# Side-chain substitutions in a nanobody against beta-microseminoprotein

The site on beta-microseminoprotein from Papio anubis posed a mixed chemical problem: a binder had to cover nonpolar side chains spread over strands and loops while accommodating the charged and polar groups among them. All structures and outcomes below came from a structural model and remain unverified predictions.

Target sequence: SCSFMPNERFPGDSTRECTDLKGNKHPINSKWQTDNCEACTCYETEIICCTLIATPVGYDKNKCQRIFKKEECKYIVVEKKNPKKTCPIDQWIL

Starting nanobody: QVQLQESGGGLVQPGGSLRLSCAASGFTFDFYVDYWVRQAPEKGLEWVSTIFSFNNNTYYKDSVKGRFTVSRDNAKNTLYLQMNSLKPEDAAQYYCARQDIFSKEPAYRGQGTQVTVSS

The two are predicted to dock like this:
Amino acid sequence: SCSFMPNERFPGDSTRECTDLKGNKHPINSKWQTDNCEACTCYETEIICCTLIATPVGYDKNKCQRIFKKEECKYIVVEKKNPKKTCPIDQWIL
Amino acid sequence: QVQLQESGGGLVQPGGSLRLSCAASGFTFDFYVDYWVRQAPEKGLEWVSTIFSFNNNTYYKDSVKGRFTVSRDNAKNTLYLQMNSLKPEDAAQYYCARQDIFSKEPAYRGQGTQVTVSS
């Protein structure tokens, strides 16, 4: 899924860039990754950020739990009673 | 003029192996998702495997996990699907697809390559 933020510009702004929510500057058409496992791109009128995380949704939620591995931007799904054992997943969403 | 071209299909016996290739050209975006889908006669498209361009994370349909391996060679701009321990239910036309993560447009897809598993 993706989110959008307006690229607010003022008259006379010659740098042609976006400012993200942390205050960092990014040129038009540049792409970057965030600490929140998102990829972002800067356009004339907007910043678009899209998730880099595939979320497992097709698993037994009574017996299994998903665990987020932030360094890999990835979930794994394991048994609640034995986290060393993985669970079957039949559906993911991005 | 983007292009995806699959190859490597053929006829194998149950338990055999095939390696599918998907050569990509003409793409200009850096953040994309590559995936394999398959279609058996009179069935819908079925997702098989996914690999992300930006971190090489891989994902598999459960029925192929442990038997299939998706990978990519960036120098050759080529996606691979190594298929081991093939079963009759794996017989299908296999397509590779590439989706820009920032776009709502449909993924680009090749013409496919046929995998047939003898009974």
């Amino acid at each position: 899924s993706c989110s959008f933020m307006p690229n607010e510009r003022f008259p006379g702004d010659s740098t042609r860039e976006c400012t993200d929510l942390k205050g960092n500057k990014h040129p038009i058409n540049s792409k970057w990754q965030t600490d929140n496992c998102e990829a972002c791109t800067c356009y004339e009128t907007e910043i678009i950020c899209c998730t880099l995380i595939a979320t497992p949704v097709g698993y037994d939620k009574n017996k299994c739990q998903r665990i987020f591995k932030k360094e890999e931007c990835k979930y794994i799904v394991v048994e609640k009673k034995n986290p060393k054992k993985t669970c079957p997943i039949d559906q993911w969403i991005l | 003029q983007v292009q995806l071209q699959e190859s490597g299909g053929g006829l194998v016996q149950p338990g055999g192996s095939l390696r599918l290739s998907c050569a990509a050209s003409g793409f200009t975006f850096d953040f994309y998702v590559d995936y394999w889908v398959r279609q058996a006669p009179e069935k819908g498209l079925e997702w098989v495997s996914t690999i992300f361009s930006f971190n090489n994370n891989t994902y598999y349909k459960d029925s192929v996990k442990g038997r299939f391996t998706v990978s990519r060679d960036n120098a050759k701009n080529t996606l691979y699907l190594q298929m081991n321990s093939l079963k009759p239910e794996d017989a299908a036309q296999y397509y590779c697809a590439r989706q820009d993560i920032f776009s709502k447009e449909p993924a680009y897809r090749g013409q496919g390559t046929q995998v047939t598993v003898s009974s």

Residues are numbered sequentially along each chain, not by an antibody scheme. At the start, binder Phe102 in CDR3 lay across target Lys31, Ala39, Cys40, Thr41, Ile48 and Cys50. In CDR2, binder Tyr59 met target Ala54, Lys74 and Trp92, while binder Asn57 and Thr58 hydrogen-bonded to target Glu72 and Lys74, respectively. This design was the first running best.

## Step 1: p.Asn55Leu + p.Ile101Val

Binder Asn55 in CDR2 grazed target Leu52, Glu72 and Cys73, and binder Ile101 in CDR3 grazed target Cys2, Ala39, Cys50 and Leu52. With both substitutions included, the binder was predicted to underperform the running best. It could not be placed reliably, so no contacts explained the loss, and the pair was dropped.

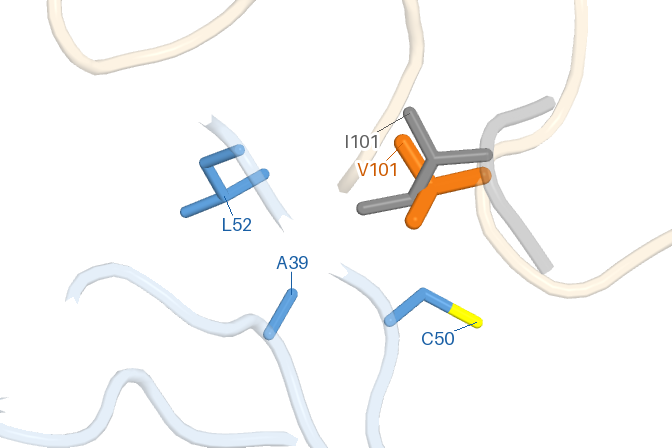
The p.Ile101Val substitution, old side chain gray and new orange, with target Ala39, Cys50 and Leu52 in blue. Throughout, dashed lines are the polar contacts of just the one model drawn; the text counts only contacts that most of the models share.

## Step 2: p.Lys104Arg

Binder Lys104 in CDR3 had no lasting target contact. Predicted affinity following the substitution was maintained. Arginine kept the charge and likewise found no partner, while binder Phe31 gained target Trp32 and binder Phe52 traded target Leu94 for Ala54. The running best was unchanged.

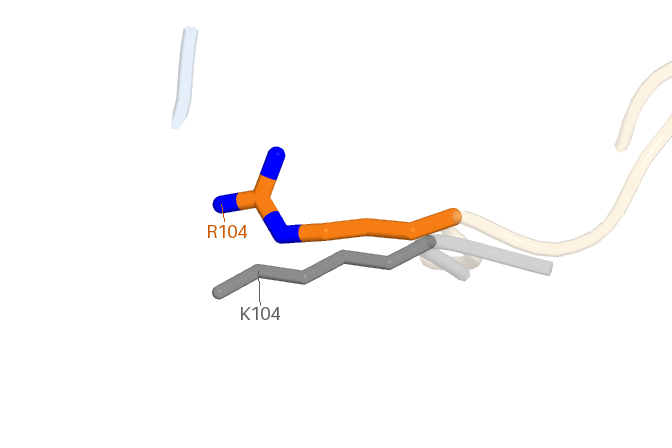
The p.Lys104Arg substitution, with no target residue near enough to draw.

## Step 3: p.Tyr35Trp + p.Lys104Arg

Binder Tyr35 in CDR1, like Lys104, did not engage the target steadily. The pair likely made the modelled binder neither tighter nor looser than the running best. Neither new side chain formed a stable contact, which may explain the indifference, and neither was kept.

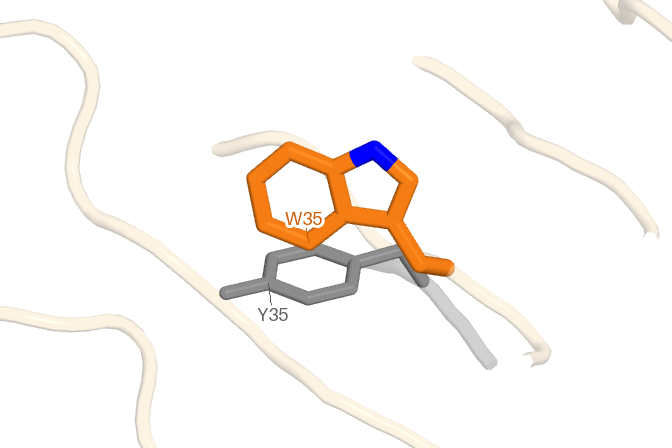
The p.Tyr35Trp substitution, with no target residue within drawing range.

## Step 4: p.Ile101Thr

Binder Ile101 sat at the edge of the nonpolar patch around target Ala39, Cys50 and Leu52. With threonine there, the binder was expected to fall short of the running best. No dependable pose emerged, and isoleucine stayed. Threonine is also branched but is smaller and polar, suggesting that this position needed nonpolar bulk despite its light contacts.

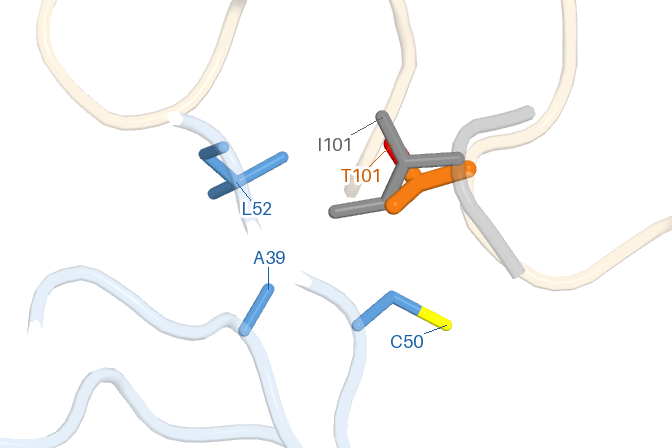
The p.Ile101Thr substitution beside target Ala39, Cys50 and Leu52.

## Step 5: p.Asn55Met + p.Ile101Met

Binder Asn55 and Ile101 both brushed target Leu52. After their replacement, computed affinity decreased sharply against the running best. The binder's placement became uncertain, and the pair was discarded. Flexible methionines may have defined the surface poorly, but their separate effects were unresolved.

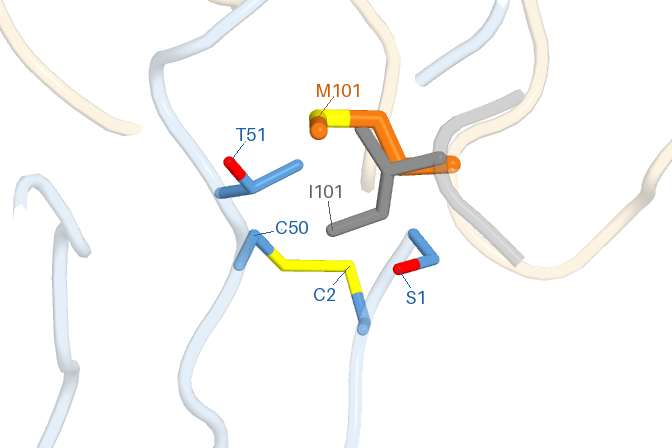
The p.Ile101Met substitution, with the old binder laid onto the new pose, near target Ser1, Cys2, Cys50 and Thr51.

## Step 6: p.Tyr35Trp + p.Phe54Val + p.Gln99Lys + p.Lys104Arg

Binder Phe54 in CDR2 rested against target Leu52, whereas binder Tyr35, Gln99 (CDR3) and Lys104 lacked steady partners. Together the substitutions likely made a tighter binder in the model, and all four entered the running best.

Binder Val54 contacted target Gln33 as well as Leu52, binder Trp35 reached target Leu94, and binder Arg104 met target Phe4. Binder Lys99 remained free. Since the changes at 35 and 104 had been neutral together, the gain apparently required Val54, Lys99 or both. The smaller valine may have let neighboring side chains settle closer.

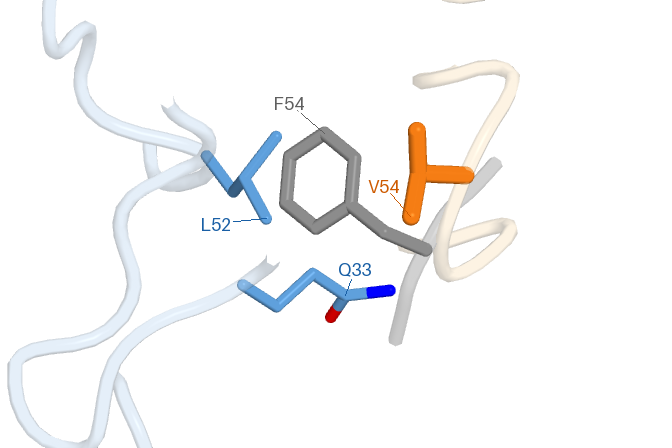
The p.Phe54Val substitution beside target Gln33 and Leu52.

## Step 7: p.Trp35Ile + p.Phe52Ala + p.Phe102Asn + p.Arg104Tyr

Binder Trp35 touched target Leu94, and binder Phe52 in CDR2 touched target Leu52, Ile53 and Leu94. Binder Phe102 covered the strand patch, and binder Arg104 met target Phe4. With this set included, the binder was predicted to trail the running best by far. It had no credible pose and was dropped. Removing three aromatic side chains probably cost much buried surface, although no single substitution could be blamed.

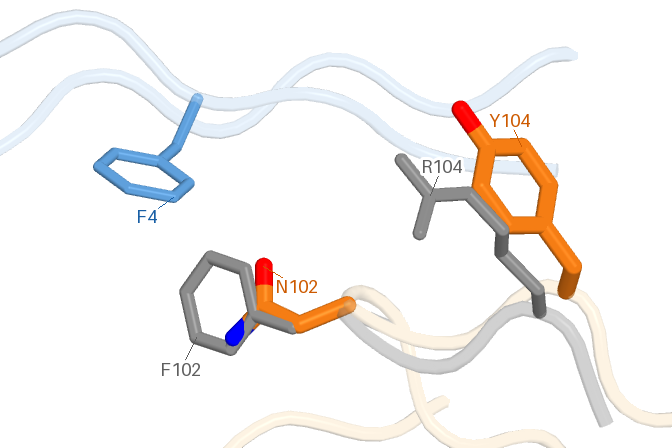
The p.Phe102Asn + p.Arg104Tyr substitutions, with the old binder laid onto the new pose and target Phe4 drawn.

## Step 8: p.Arg104Lys + p.Ala107Pro

Binder Arg104 lay against target Phe4, and binder Ala107 in CDR3 had no stable contact. Predicted affinity held level with the running best. Lysine only skimmed target Phe4 and proline found no partner, suggesting that the arginine contact contributed little. The pair was not adopted.

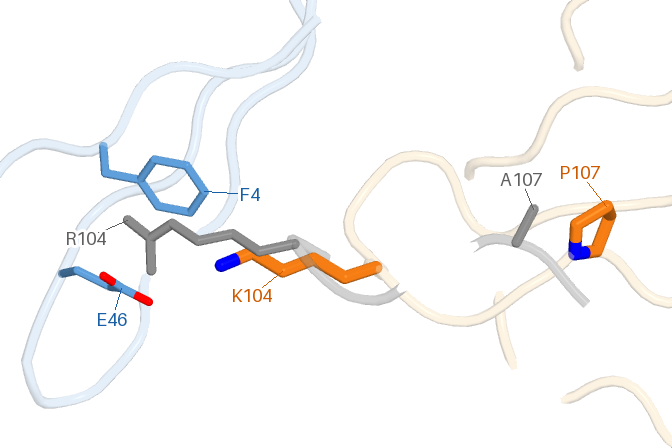
The p.Arg104Lys + p.Ala107Pro substitutions with target Phe4 and Glu46.

## Step 9: p.Ile101Phe

Binder Ile101 now rested on target Cys50. Phenylalanine made for a slightly tighter binder in the prediction and was carried forward. Its ring spanned target Ala39, Cys50 and Leu52, plausibly covering more nonpolar surface.

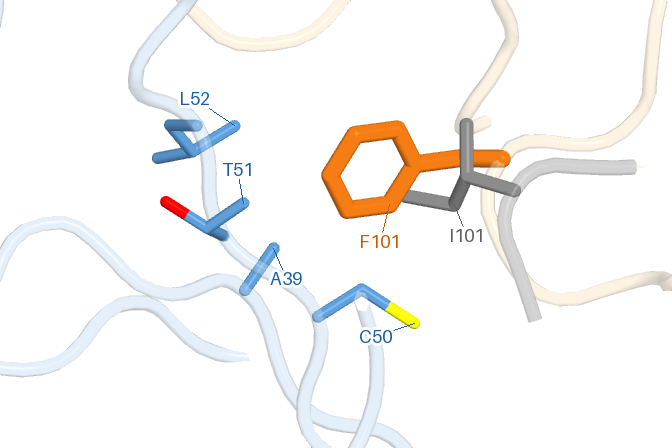
The p.Ile101Phe substitution beside target Ala39, Cys50, Thr51 and Leu52.

## Step 10: p.Val33Ile + p.Phe101Ile

Binder Val33 in CDR1 had no regular partner, while binder Phe101 covered target Ala39, Cys50 and Leu52. With both substitutions, the binder was expected to outbind the running best, which it replaced.

Binder Ile33 reached target Leu94, and binder Ile101 retained only target Cys50. Because the reversion merely undid a slight gain, the benefit probably came from the extra carbon at position 33 closing a nonpolar gap.

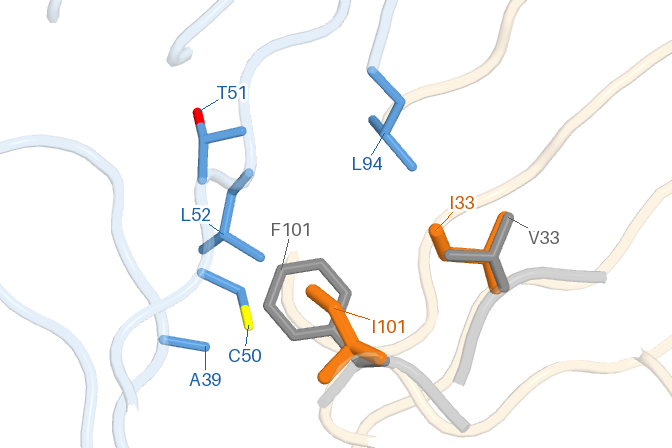
The p.Val33Ile + p.Phe101Ile substitutions with target Ala39, Cys50, Thr51, Leu52 and Leu94.

## Step 11: p.Ile33Leu

Binder Ile33 pressed against target Leu94. On exchange for its isomer, modelled affinity decreased, so isoleucine stayed. Leucine made only glancing contact there, binder Asp30 lost its salt bridge to target Lys31, and binder Ile101 lost its hold on target Cys50. Branch position therefore seemed to matter as well as size.

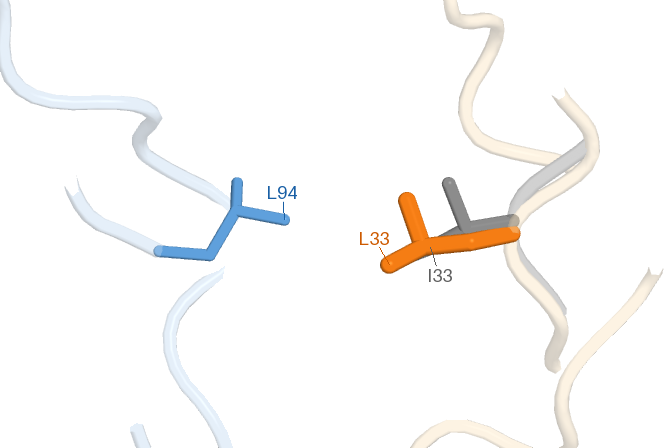
The p.Ile33Leu substitution beside target Leu94.

## Step 12: p.Ile33Val + p.Trp35Tyr + p.Val54Phe + p.Arg104Lys

Binder Ile33 met target Leu94, and binder Val54 met target Gln33 and Leu52. By now binder Trp35 lacked a steady contact, and Arg104 only grazed target Phe4. These reversions likely made a far looser binder in the model and were rejected.

Binder Val33, Tyr35 and Lys104 had no stable partners, and Phe54 kept only target Leu52. The salt bridge disappeared, as did the contacts of binder Trp47 and Phe52 with target Trp92 and Leu94, respectively. New hydrogen bonds to the target backbone apparently did not compensate.

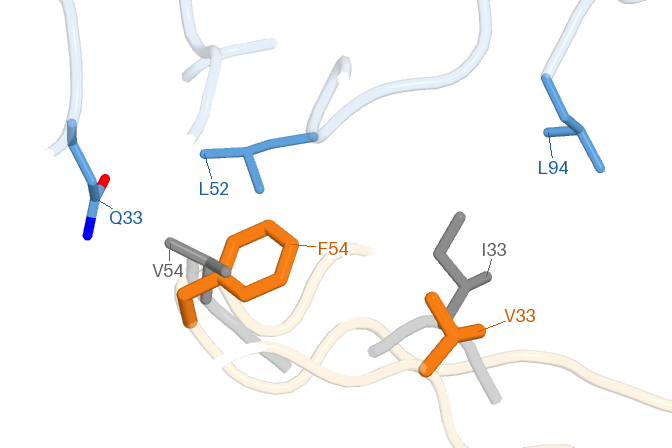
The p.Ile33Val + p.Val54Phe substitutions with target Gln33, Leu52 and Leu94.

## Step 13: p.Phe52Met

Binder Phe52 bridged target Leu52 and Leu94. With methionine included, the binder was predicted to track the running best closely. Methionine kept only target Leu52 and the salt bridge was lost, while binder Asn57 gained target Lys74. A nonaromatic hydrophobic side chain seemed adequate here, but phenylalanine was retained.

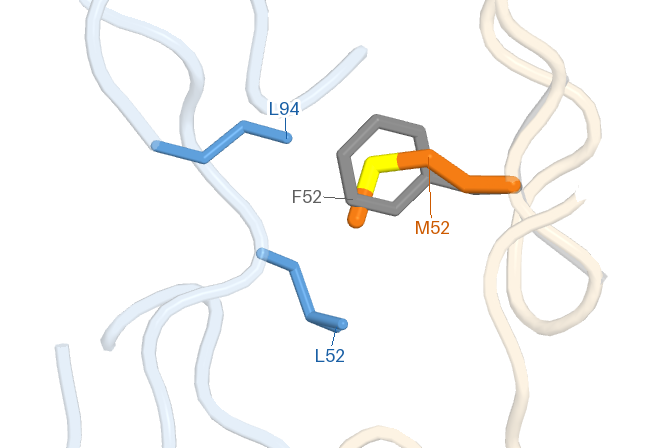
The p.Phe52Met substitution beside target Leu52 and Leu94.

## Step 14: p.Asn55Tyr + p.Phe102Met

Binder Asn55 skimmed target Leu52 and Cys73, and binder Phe102 still covered the strand patch. Computed affinity following the pair decreased, and the running best stood.

Binder Tyr55 hydrogen-bonded to target Gln33 and contacted target Cys37, Leu52, Ile53 and Cys73. However, binder Met102 gave up target Lys31, Thr41 and Ile48, and binder Asn57 lost its hydrogen bond. Removal of the flat ring was a plausible cause, though the bulky tyrosine may also have disturbed CDR2.

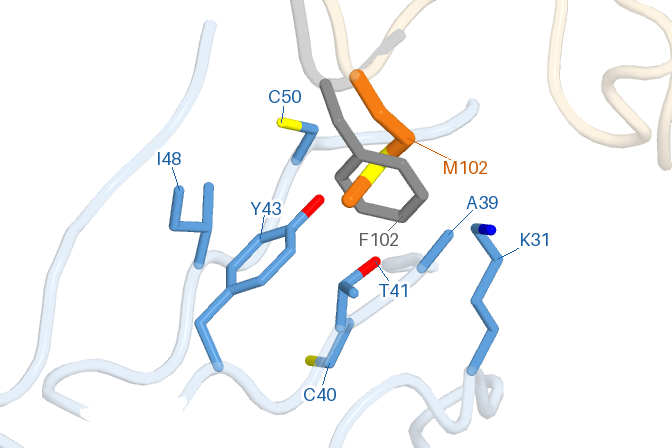
The p.Phe102Met substitution with target Lys31, Ala39, Cys40, Thr41, Tyr43, Ile48 and Cys50.

## Step 15: p.Asn55Met

Binder Asn55 lay loosely beside target Leu52 and Cys73. Methionine left the modelled binder neither tighter nor looser and was not kept. It engaged both residues more fully, but losses elsewhere, including the salt bridge, may have offset this. The result hinted that p.Ile101Met had driven the loss in step 5, although the backgrounds differed.

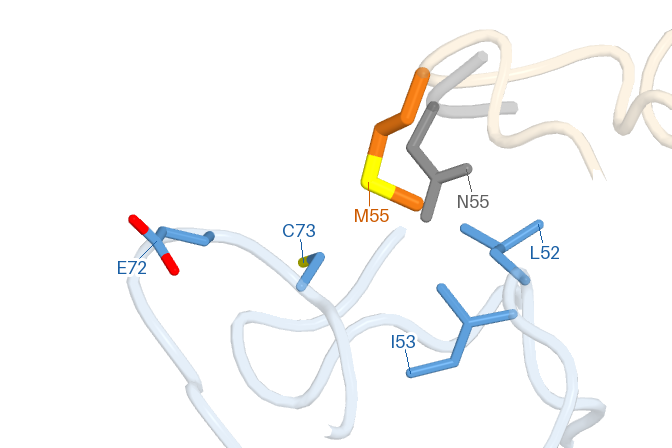
The p.Asn55Met substitution beside target Leu52, Ile53, Glu72 and Cys73.

## Final design: p.Val33Ile + p.Tyr35Trp + p.Phe54Val + p.Gln99Lys + p.Lys104Arg

The overall best design came from step 10: QVQLQESGGGLVQPGGSLRLSCAASGFTFDFYIDWWVRQAPEKGLEWVSTIFSVNNNTYYKDSVKGRFTVSRDNAKNTLYLQMNSLKPEDAAQYYCARKDIFSREPAYRGQGTQVTVSS

It was predicted to bind far better than the start, with moderate confidence in its interface.

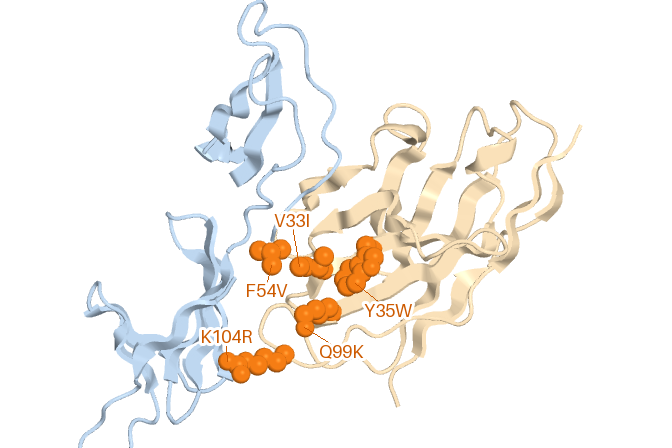
The final complex, target pale blue and binder pale orange, with side chains that differ from the start as orange spheres.

## What the predictions favored

The predictions favored closely fitted nonpolar side chains. Binder Phe102 covered the target's strand face, with Phe31 alongside, while binder Trp47 and Tyr59 met target Trp92. Target Leu94 was best served by isoleucine at binder position 33, and target Leu52 by phenylalanine or methionine at binder position 52. Compact binder Val54 belonged to a favorable set but was never tested alone. Binder position 101 accepted isoleucine or phenylalanine.

Polar contacts completed the interface: binder Asn57, Thr58 and framework Asp62 hydrogen-bonded to target Glu72, Lys74 and Ile89, respectively. The salt bridge from binder Asp30 appeared dispensable.

In the binder, the predictions disfavored leucine at 33 and threonine at 101. Less certainly, because they came only in combinations, they also disfavored valine or methionine at 101 and loss of the ring at 102. Extra contacts at position 55 brought no predicted gain.